Engineer: The target is biogenesis of lysosome-related organelles complex 1 subunit 6, from Triparma. Where does this 69-residue minibinder sit on it?

Target: MAEQANVDSTPESQMAYYSEHALPTALIDLRNKHGYVSEVIKYCEAAYLTNDKREIEAQTKEYMADALGAVVKDIELITSNLTSFLDLQIDSIDSLTPQLDLVKNRIALVKAQHAQNRLQRARKTVTGQVLEQKKEALEEEQKSLNSRKLPEYTRVPLQDRLKMLDGVGHCLNKS

Starting binder: RPSLLELLRKFYRAISLATDESEDAFRAALASANSPFDGRDGRDRRLRRFIRRIVRRPKQKLSEIAELL

This is the structural model for those sequences.
């Protein structure tokens, strides 16, 4: 508690923590793993030109198994942090009166009940729960995507920028 | 059945997708925090849809790669 005096209970401090620290840190961690896979690919490509193929395959399988788990954890952390950040934004608008707090609590209970009902229907199939949420989002998104592209989000292939970044990267490079 | 190098390249592309979706969602969340003119309910729905997209596609691709290992 005393070690975390900068992260107190004020909504502004909590929002700043997510926007300035938790989310940038988690995004950098994911990006670093993305870049490291590129270095592993370069290493494997070079090694296939030599006779070290079997040792490299064993190392690469072990790496991928570990990295898959780590990337899934990173994605879960990022989505959790974004959800908290979003909830804080909404809660900061609603915190002006006690009656709004009561309404927020009632809405949260309804949302929790709805999520629990969906979870119970989908417990026989874990993918069924994910599919139900994605089906609802897909119906609205499909209408939007059919009539528009995401030109700003697809403006530059990230791979072109990462190849320039790989020129300055130093993972697995000999100094 | 794909080679290990093909699986690595699939893995690279899956992380690239996750990174792009996550950065777009973070950028949208920052813009939402700084814009007093957006409607509250519309903002909430749009941002939560972005968050769900981060989980949906990249995790499915990562699971497929894990099964092929």
């Amino acid at each position: 508690m005393a070690e975390q005096a900068n992260v107190d209970s004020t909504p502004e401090s909590q929002m700043a923590y997510y926007s300035e620290h938790a989310l940038p840190t988690a995004l950098i961690d994911l990006r670093n793993k993305h870049g490291y896979v590129s270095e592993v690919i370069k290493y494997c490509e070079a090694a296939y030109l030599t006779n070290d193929k079997r040792e490299i395959e064993a190392q690469t399988k072990e790496y991928m198994a570990d990295a898959l788990g780590a990337v899934v954890k990173d994605i879960e952390l990022i989505t959790s942090n974004l959800t908290s950040f979003l909830d804080l934004q909404i809660d900061s608008i609603d915190s002006l009166t006690p009656q709004l707090d009561l309404v927020k609590n009632r809405i949260a209970l309804v949302k929790a009940q709805h999520a629990q009902n969906r979870l119970q229907r989908a417990r026989k199939t874990v993918t069924g729960q994910v599919l139900e949420q994605k089906k609802e989002a897909l119906e609205e998104e499909q209408k939007s995507l059919n009539s528009r592209k995401l030109p700003e989000y697809t403006r530059v292939p990230l791979q072109d920028r990462l190849k320039m970044l790989d020129g300055v990267g130093h993972c697995l490079n000999k100094s | 059945r794909p080679s290990l190098l093909e699986l690595l390249r699939k893995f690279y592309r899956a992380i690239s997708l996750a990174t792009d979706e996550s950065e777009d969602a973070f950028r949208a969340a920052l813009a939402s925090a700084n814009s007093p003119f957006d409607g509250r309910d519309g903002r909430d729905r749009r941002l939560r849809r972005f968050i769900r997209r981060i989980v949906r596609r990249p995790k499915q691709k990562l699971s497929e790669i894990a099964e092929l290992l």

Analyst: Its two helices lie along a helical site, largely hydrophobic and edged with charged residues. All structures and binding outcomes here are predictions from modelled complexes, not measurements. Each variant is compared with the parent sequence, the best design up to that point.

Engineer: What does D44Y/I51Y do in the second helix?

Analyst: It is predicted to be harmless, with no gain. Binder D44 meets target I90, and I51 meets target T79 and L82, but neither tyrosine finds a lasting partner. Binder R48 also loses its salt bridge to target D87, while T19 reaches target R31. The parent sequence stays.

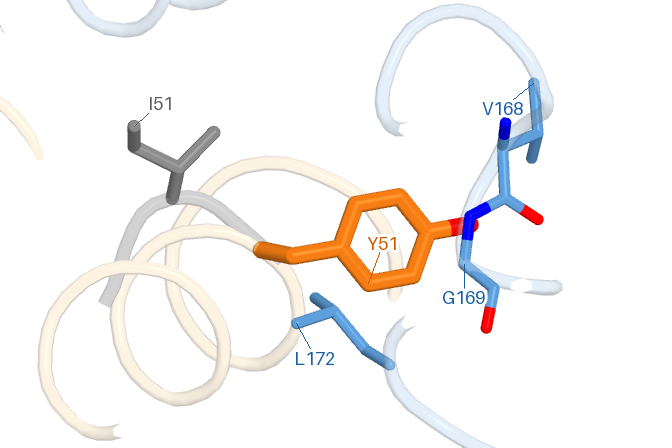
I51Y near target V168, G169 and L172, with the old binder overlaid on the new pose, the old side chain gray, the new orange and target residues blue. Here and below, any dashes link polar atoms that lie close in one sampled model; the description keeps to bonds found in a majority of the models.

Engineer: And Y12Q, in the first helix?

Analyst: Predicted binding is about the same, so it is not kept. The tyrosine lies against target H34, V37, S38 and I41. Glutamine retains a hydrogen bond with H34 and adds one to S38, which may offset losing I41.

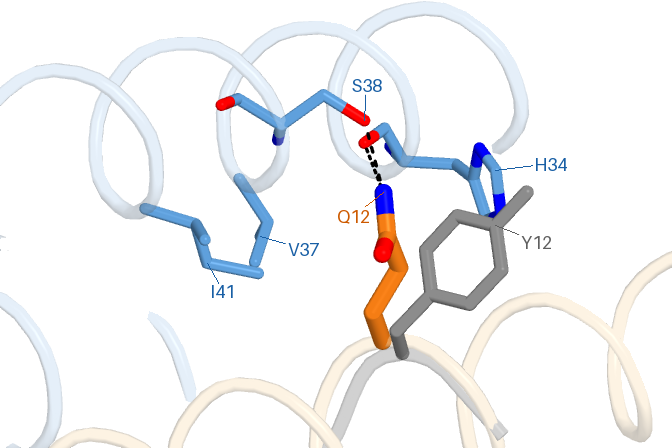
Y12Q beside target H34, V37, S38 and I41, with the old binder superimposed.

Engineer: What about F26Y/F50T, one in each helix?

Analyst: The modelled interface holds level, and the parent sequence stands. Binder Y26 gains a hydrogen bond to the backbone of target S19 and stays against L23, P24 and L27, but leaves L82. Position 50 has no stable partner with either side chain.

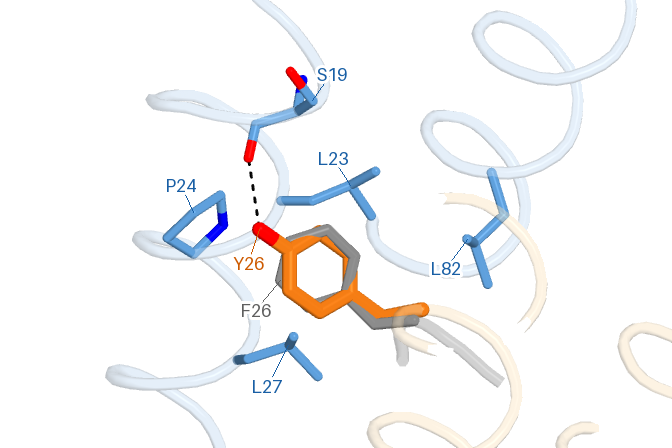
F26Y among target S19, L23, P24, L27 and L82.

Engineer: How does Y12N/R43E fare?

Analyst: It is predicted to diminish binding and is dropped. Asparagine bonds to target S38 but lacks the hydrogen bond with H34. In the second helix, glutamate loses arginine's faint contact with target Q89 and I93. The shorter side chain or the reversed charge could be responsible; this variant cannot separate them.

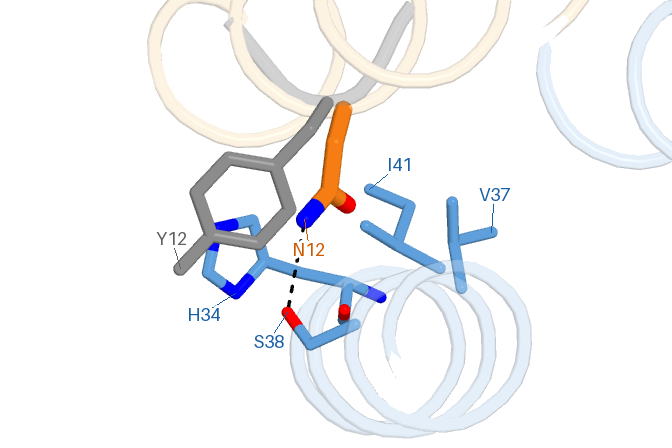
Y12N with target H34, V37, S38 and I41, the old binder overlaid.

Engineer: What happens with L4P?

Analyst: It is predicted to be harmless, though not worth keeping. Proline retains leucine's contacts with target E57 and T60 and loses K61. It probably fits because a helix's first turn does not need the backbone hydrogen bond donor that proline lacks.

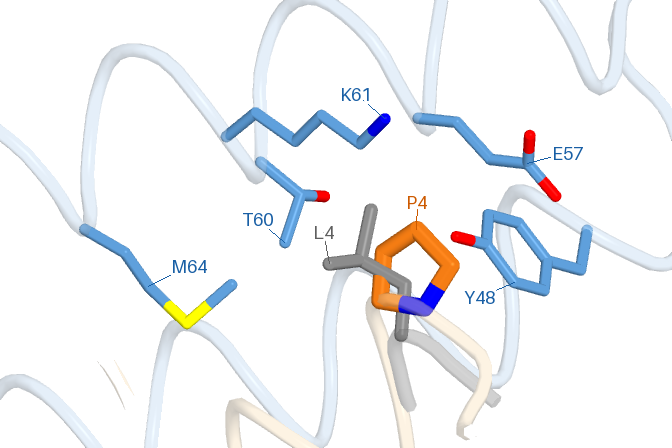
L4P near target Y48, E57, T60, K61 and M64.

Engineer: And D44I?

Analyst: The modelled interface improves, making this the parent sequence. Aspartate touches only target I90, whereas isoleucine spans L86, Q89 and I90. A compact hydrophobic group seems to suit this mostly nonpolar patch better than a charge or the bulky tyrosine seen earlier. The gain comes despite a lost salt bridge from binder R40 to target D94.

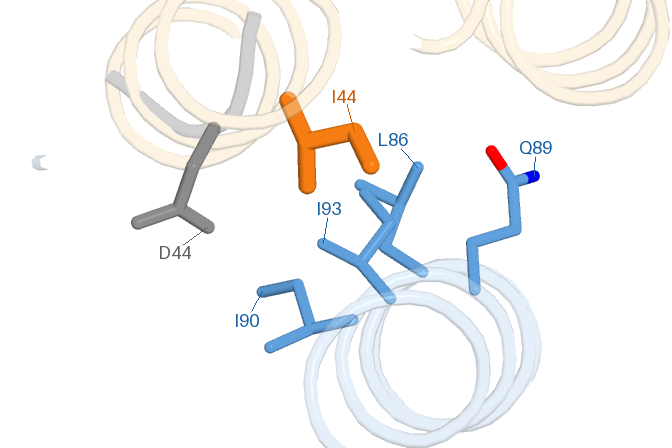
D44I beside target L86, Q89, I90 and I93.

Engineer: What does S22L/F26Y do in the first helix?

Analyst: It is predicted to boost binding, and both substitutions join D44I in the parent sequence. Serine meets target I78; leucine also reaches I75, plausibly burying more hydrophobic surface. Tyrosine again trades target L82 for a hydrogen bond to the S19 backbone. Elsewhere, binder D20 pairs with target R123, and binder L30 meets target L109 and A112. F26Y is neutral alongside F50T, but neither substitution here appears alone, so the credit belongs to the pair.

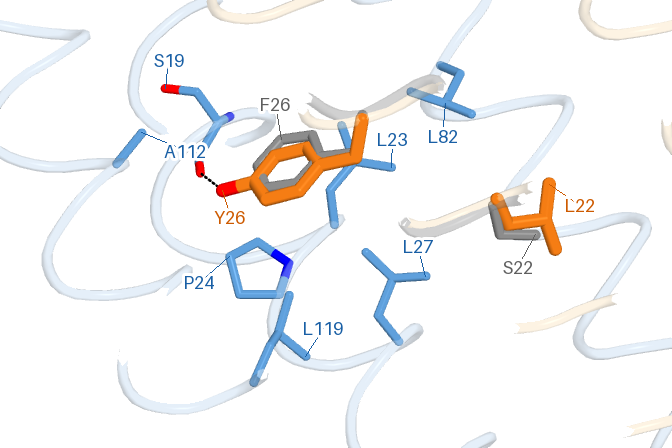
S22L/F26Y with target residues including S19, L23, P24 and L27, the old binder superimposed.

Engineer: What about V55K, in the second helix?

Analyst: Predicted binding hardly moves, so valine stays. The position's contact shifts from target I75 to T79. Binder K59 gains target V72, while binder A18 loses I75 and the salt bridge to target R123 disappears.

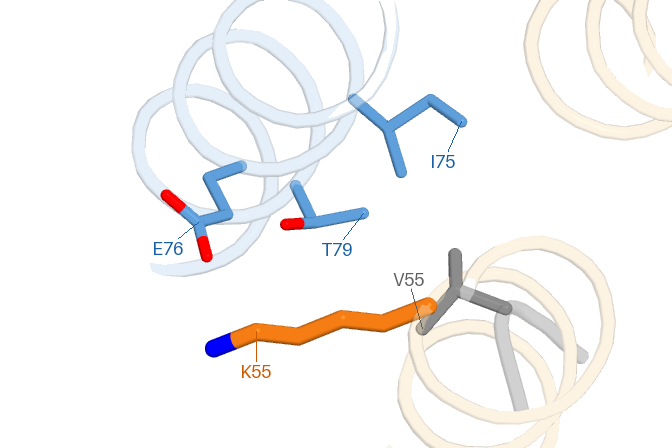
V55K near target I75, E76 and T79.

Engineer: And L7F, in the first helix?

Analyst: The modelled interface deteriorates sharply, and the variant is discarded. Both side chains touch target M64, but the neighbours suffer: binder F11 loses target V71, I15 loses target L30, and Y12 loses its backbone hydrogen bond with target H34. The larger, rigid ring may push this stretch of helix out of place.

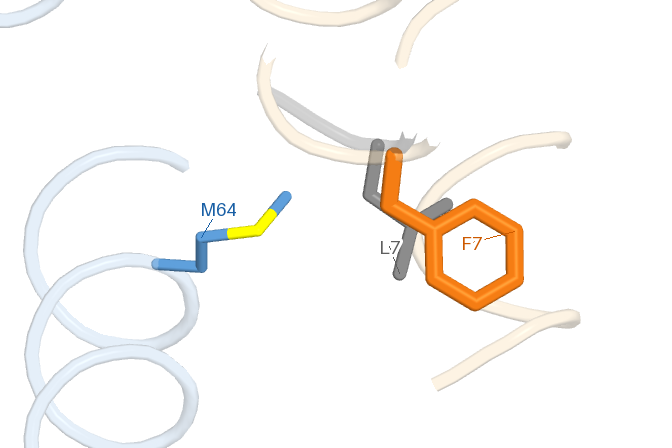
L7F beside target M64.

Engineer: How about A33Q/R40K?

Analyst: The pair is predicted to be neutral and is not adopted. Late in the first helix, glutamine keeps alanine's backbone hydrogen bond with target Q89 but exchanges N105 for F85. Early in the second, lysine stays against target I93 without arginine's salt bridge to D101.

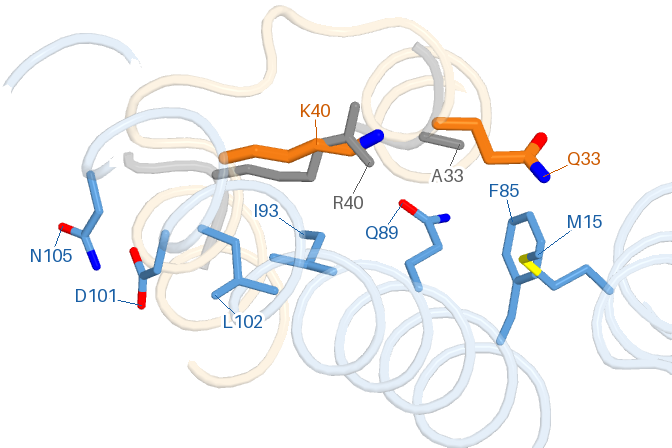
A33Q/R40K with target residues including F85, Q89, I93, D101 and N105.

Engineer: What does N34K do at the end of the first helix?

Analyst: It is predicted to be harmless, without displacing the parent sequence. Asparagine rests against target L109, whereas lysine settles on nothing, suggesting that this contact contributes little.

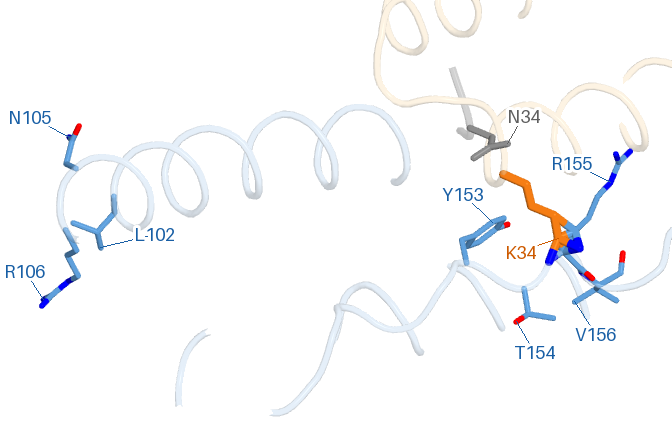
N34K near target residues including L102, N105 and R106.

Engineer: And R48K, in the second helix?

Analyst: The modelled interface is no better or worse, and arginine stays. Lysine preserves the salt bridge to target D87 while moving from T83 to L86. Either positive side chain appears to serve.

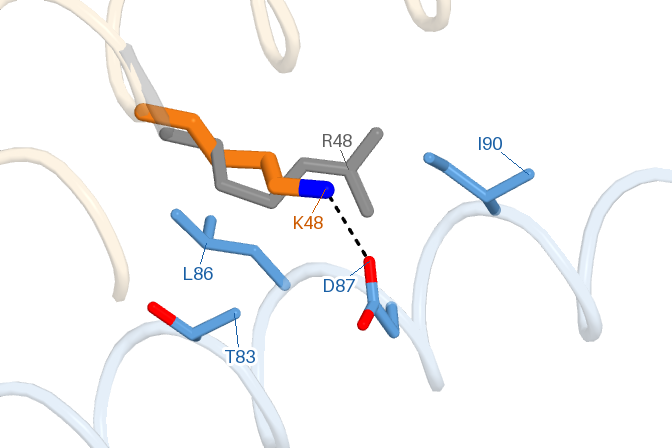
R48K with target T83, L86, D87 and I90.

Engineer: What about A66R, near the end of that helix?

Analyst: Expected binding is essentially unchanged, so it is left out. Alanine only grazes target L68, and arginine merely brushes target A65, L68 and G69. The position seems peripheral enough to accommodate a long, charged chain.

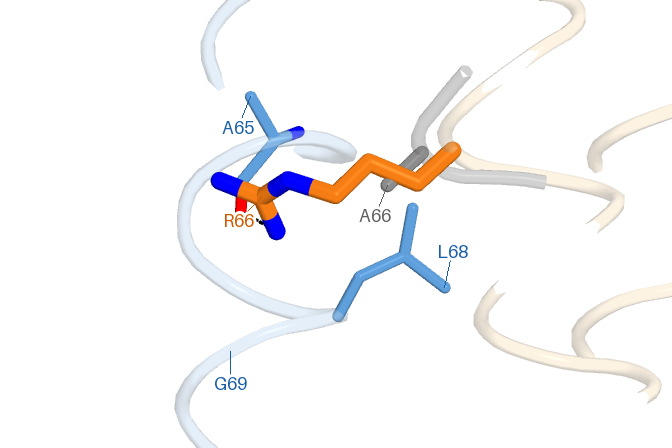
A66R beside target A65, L68 and G69.

Engineer: How does R40K/P58V fare?

Analyst: It is predicted to be harmless, and the parent sequence remains. Lysine again gives up the salt bridge to target D101, here lying against Q89 and I93. Farther along the second helix, valine skims target I75, where proline has no persistent contact.

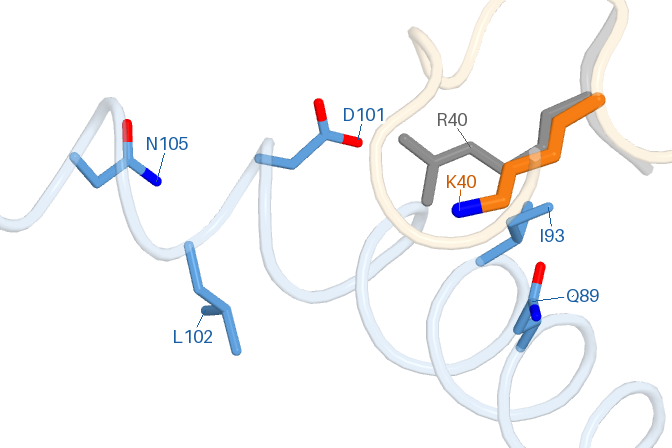
R40K among target Q89, I93, D101, L102 and N105.

Engineer: And Y12F/I15V?

Analyst: Predicted binding holds steady, and neither is carried forward. Phenylalanine loses the hydrogen bond with target H34 but covers the same residues and adds V130. The smaller valine keeps target H34 and V71 while losing L30. Preserving most of the packing may be enough.

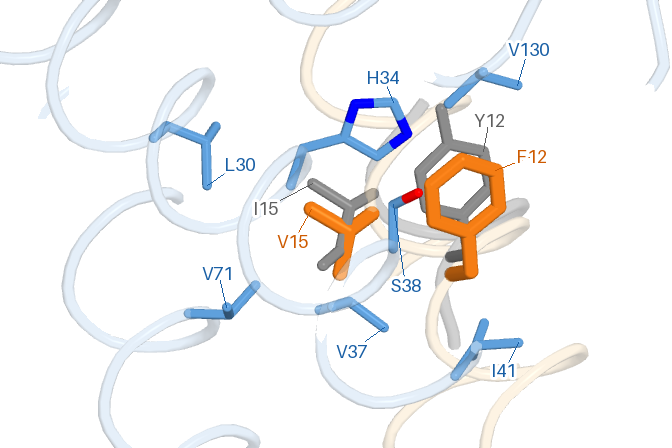
Y12F/I15V with target L30, H34, V37, S38, I41, V71 and V130.

Engineer: Which design is best overall?

Analyst: S22L/F26Y/D44I, which is predicted to bind better than the start and has a confidently modelled interface.

Final binder: RPSLLELLRKFYRAISLATDELEDAYRAALASANSPFDGRDGRIRRLRRFIRRIVRRPKQKLSEIAELL

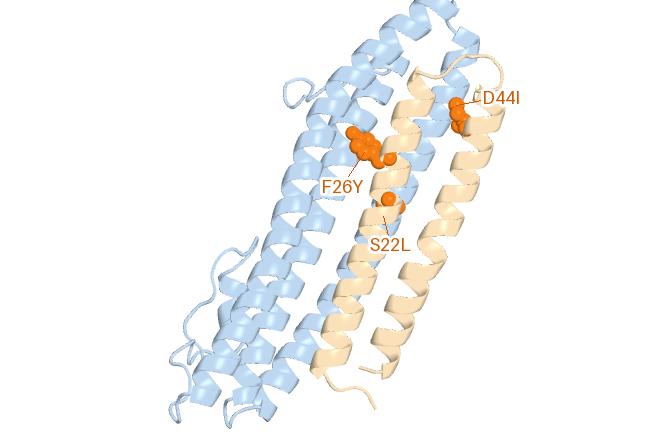
The whole final complex, target pale blue and binder pale orange, with side chains that differ from the start as orange spheres.

Engineer: So what does this target want from a binder?

Analyst: The predictions favor a long hydrophobic face with well-matched side chain sizes. Binder L7, L8, F11 and I15 cover the region around target V37, M64 and V71, while L62 and I65 meet target L68. Isoleucine is favored at binder position 44, against target L86 and I90. So is the combination of leucine at 22, against target I75 and I78, and tyrosine at 26, bonding to the target's S19 backbone.

Charges complement this face, with binder R9, E23, R48 and K59 pairing with target E45, R31, D87 and E76 respectively, though some salt bridges, including those from binder R40, appear dispensable. Binder position 12 accepts an aromatic ring or glutamine, and 4, 34, 55 and 66 tolerate the substitutions seen without benefit. The predictions argue against the Y12N/R43E combination and, most strongly, against enlarging binder L7 to phenylalanine beside target M64.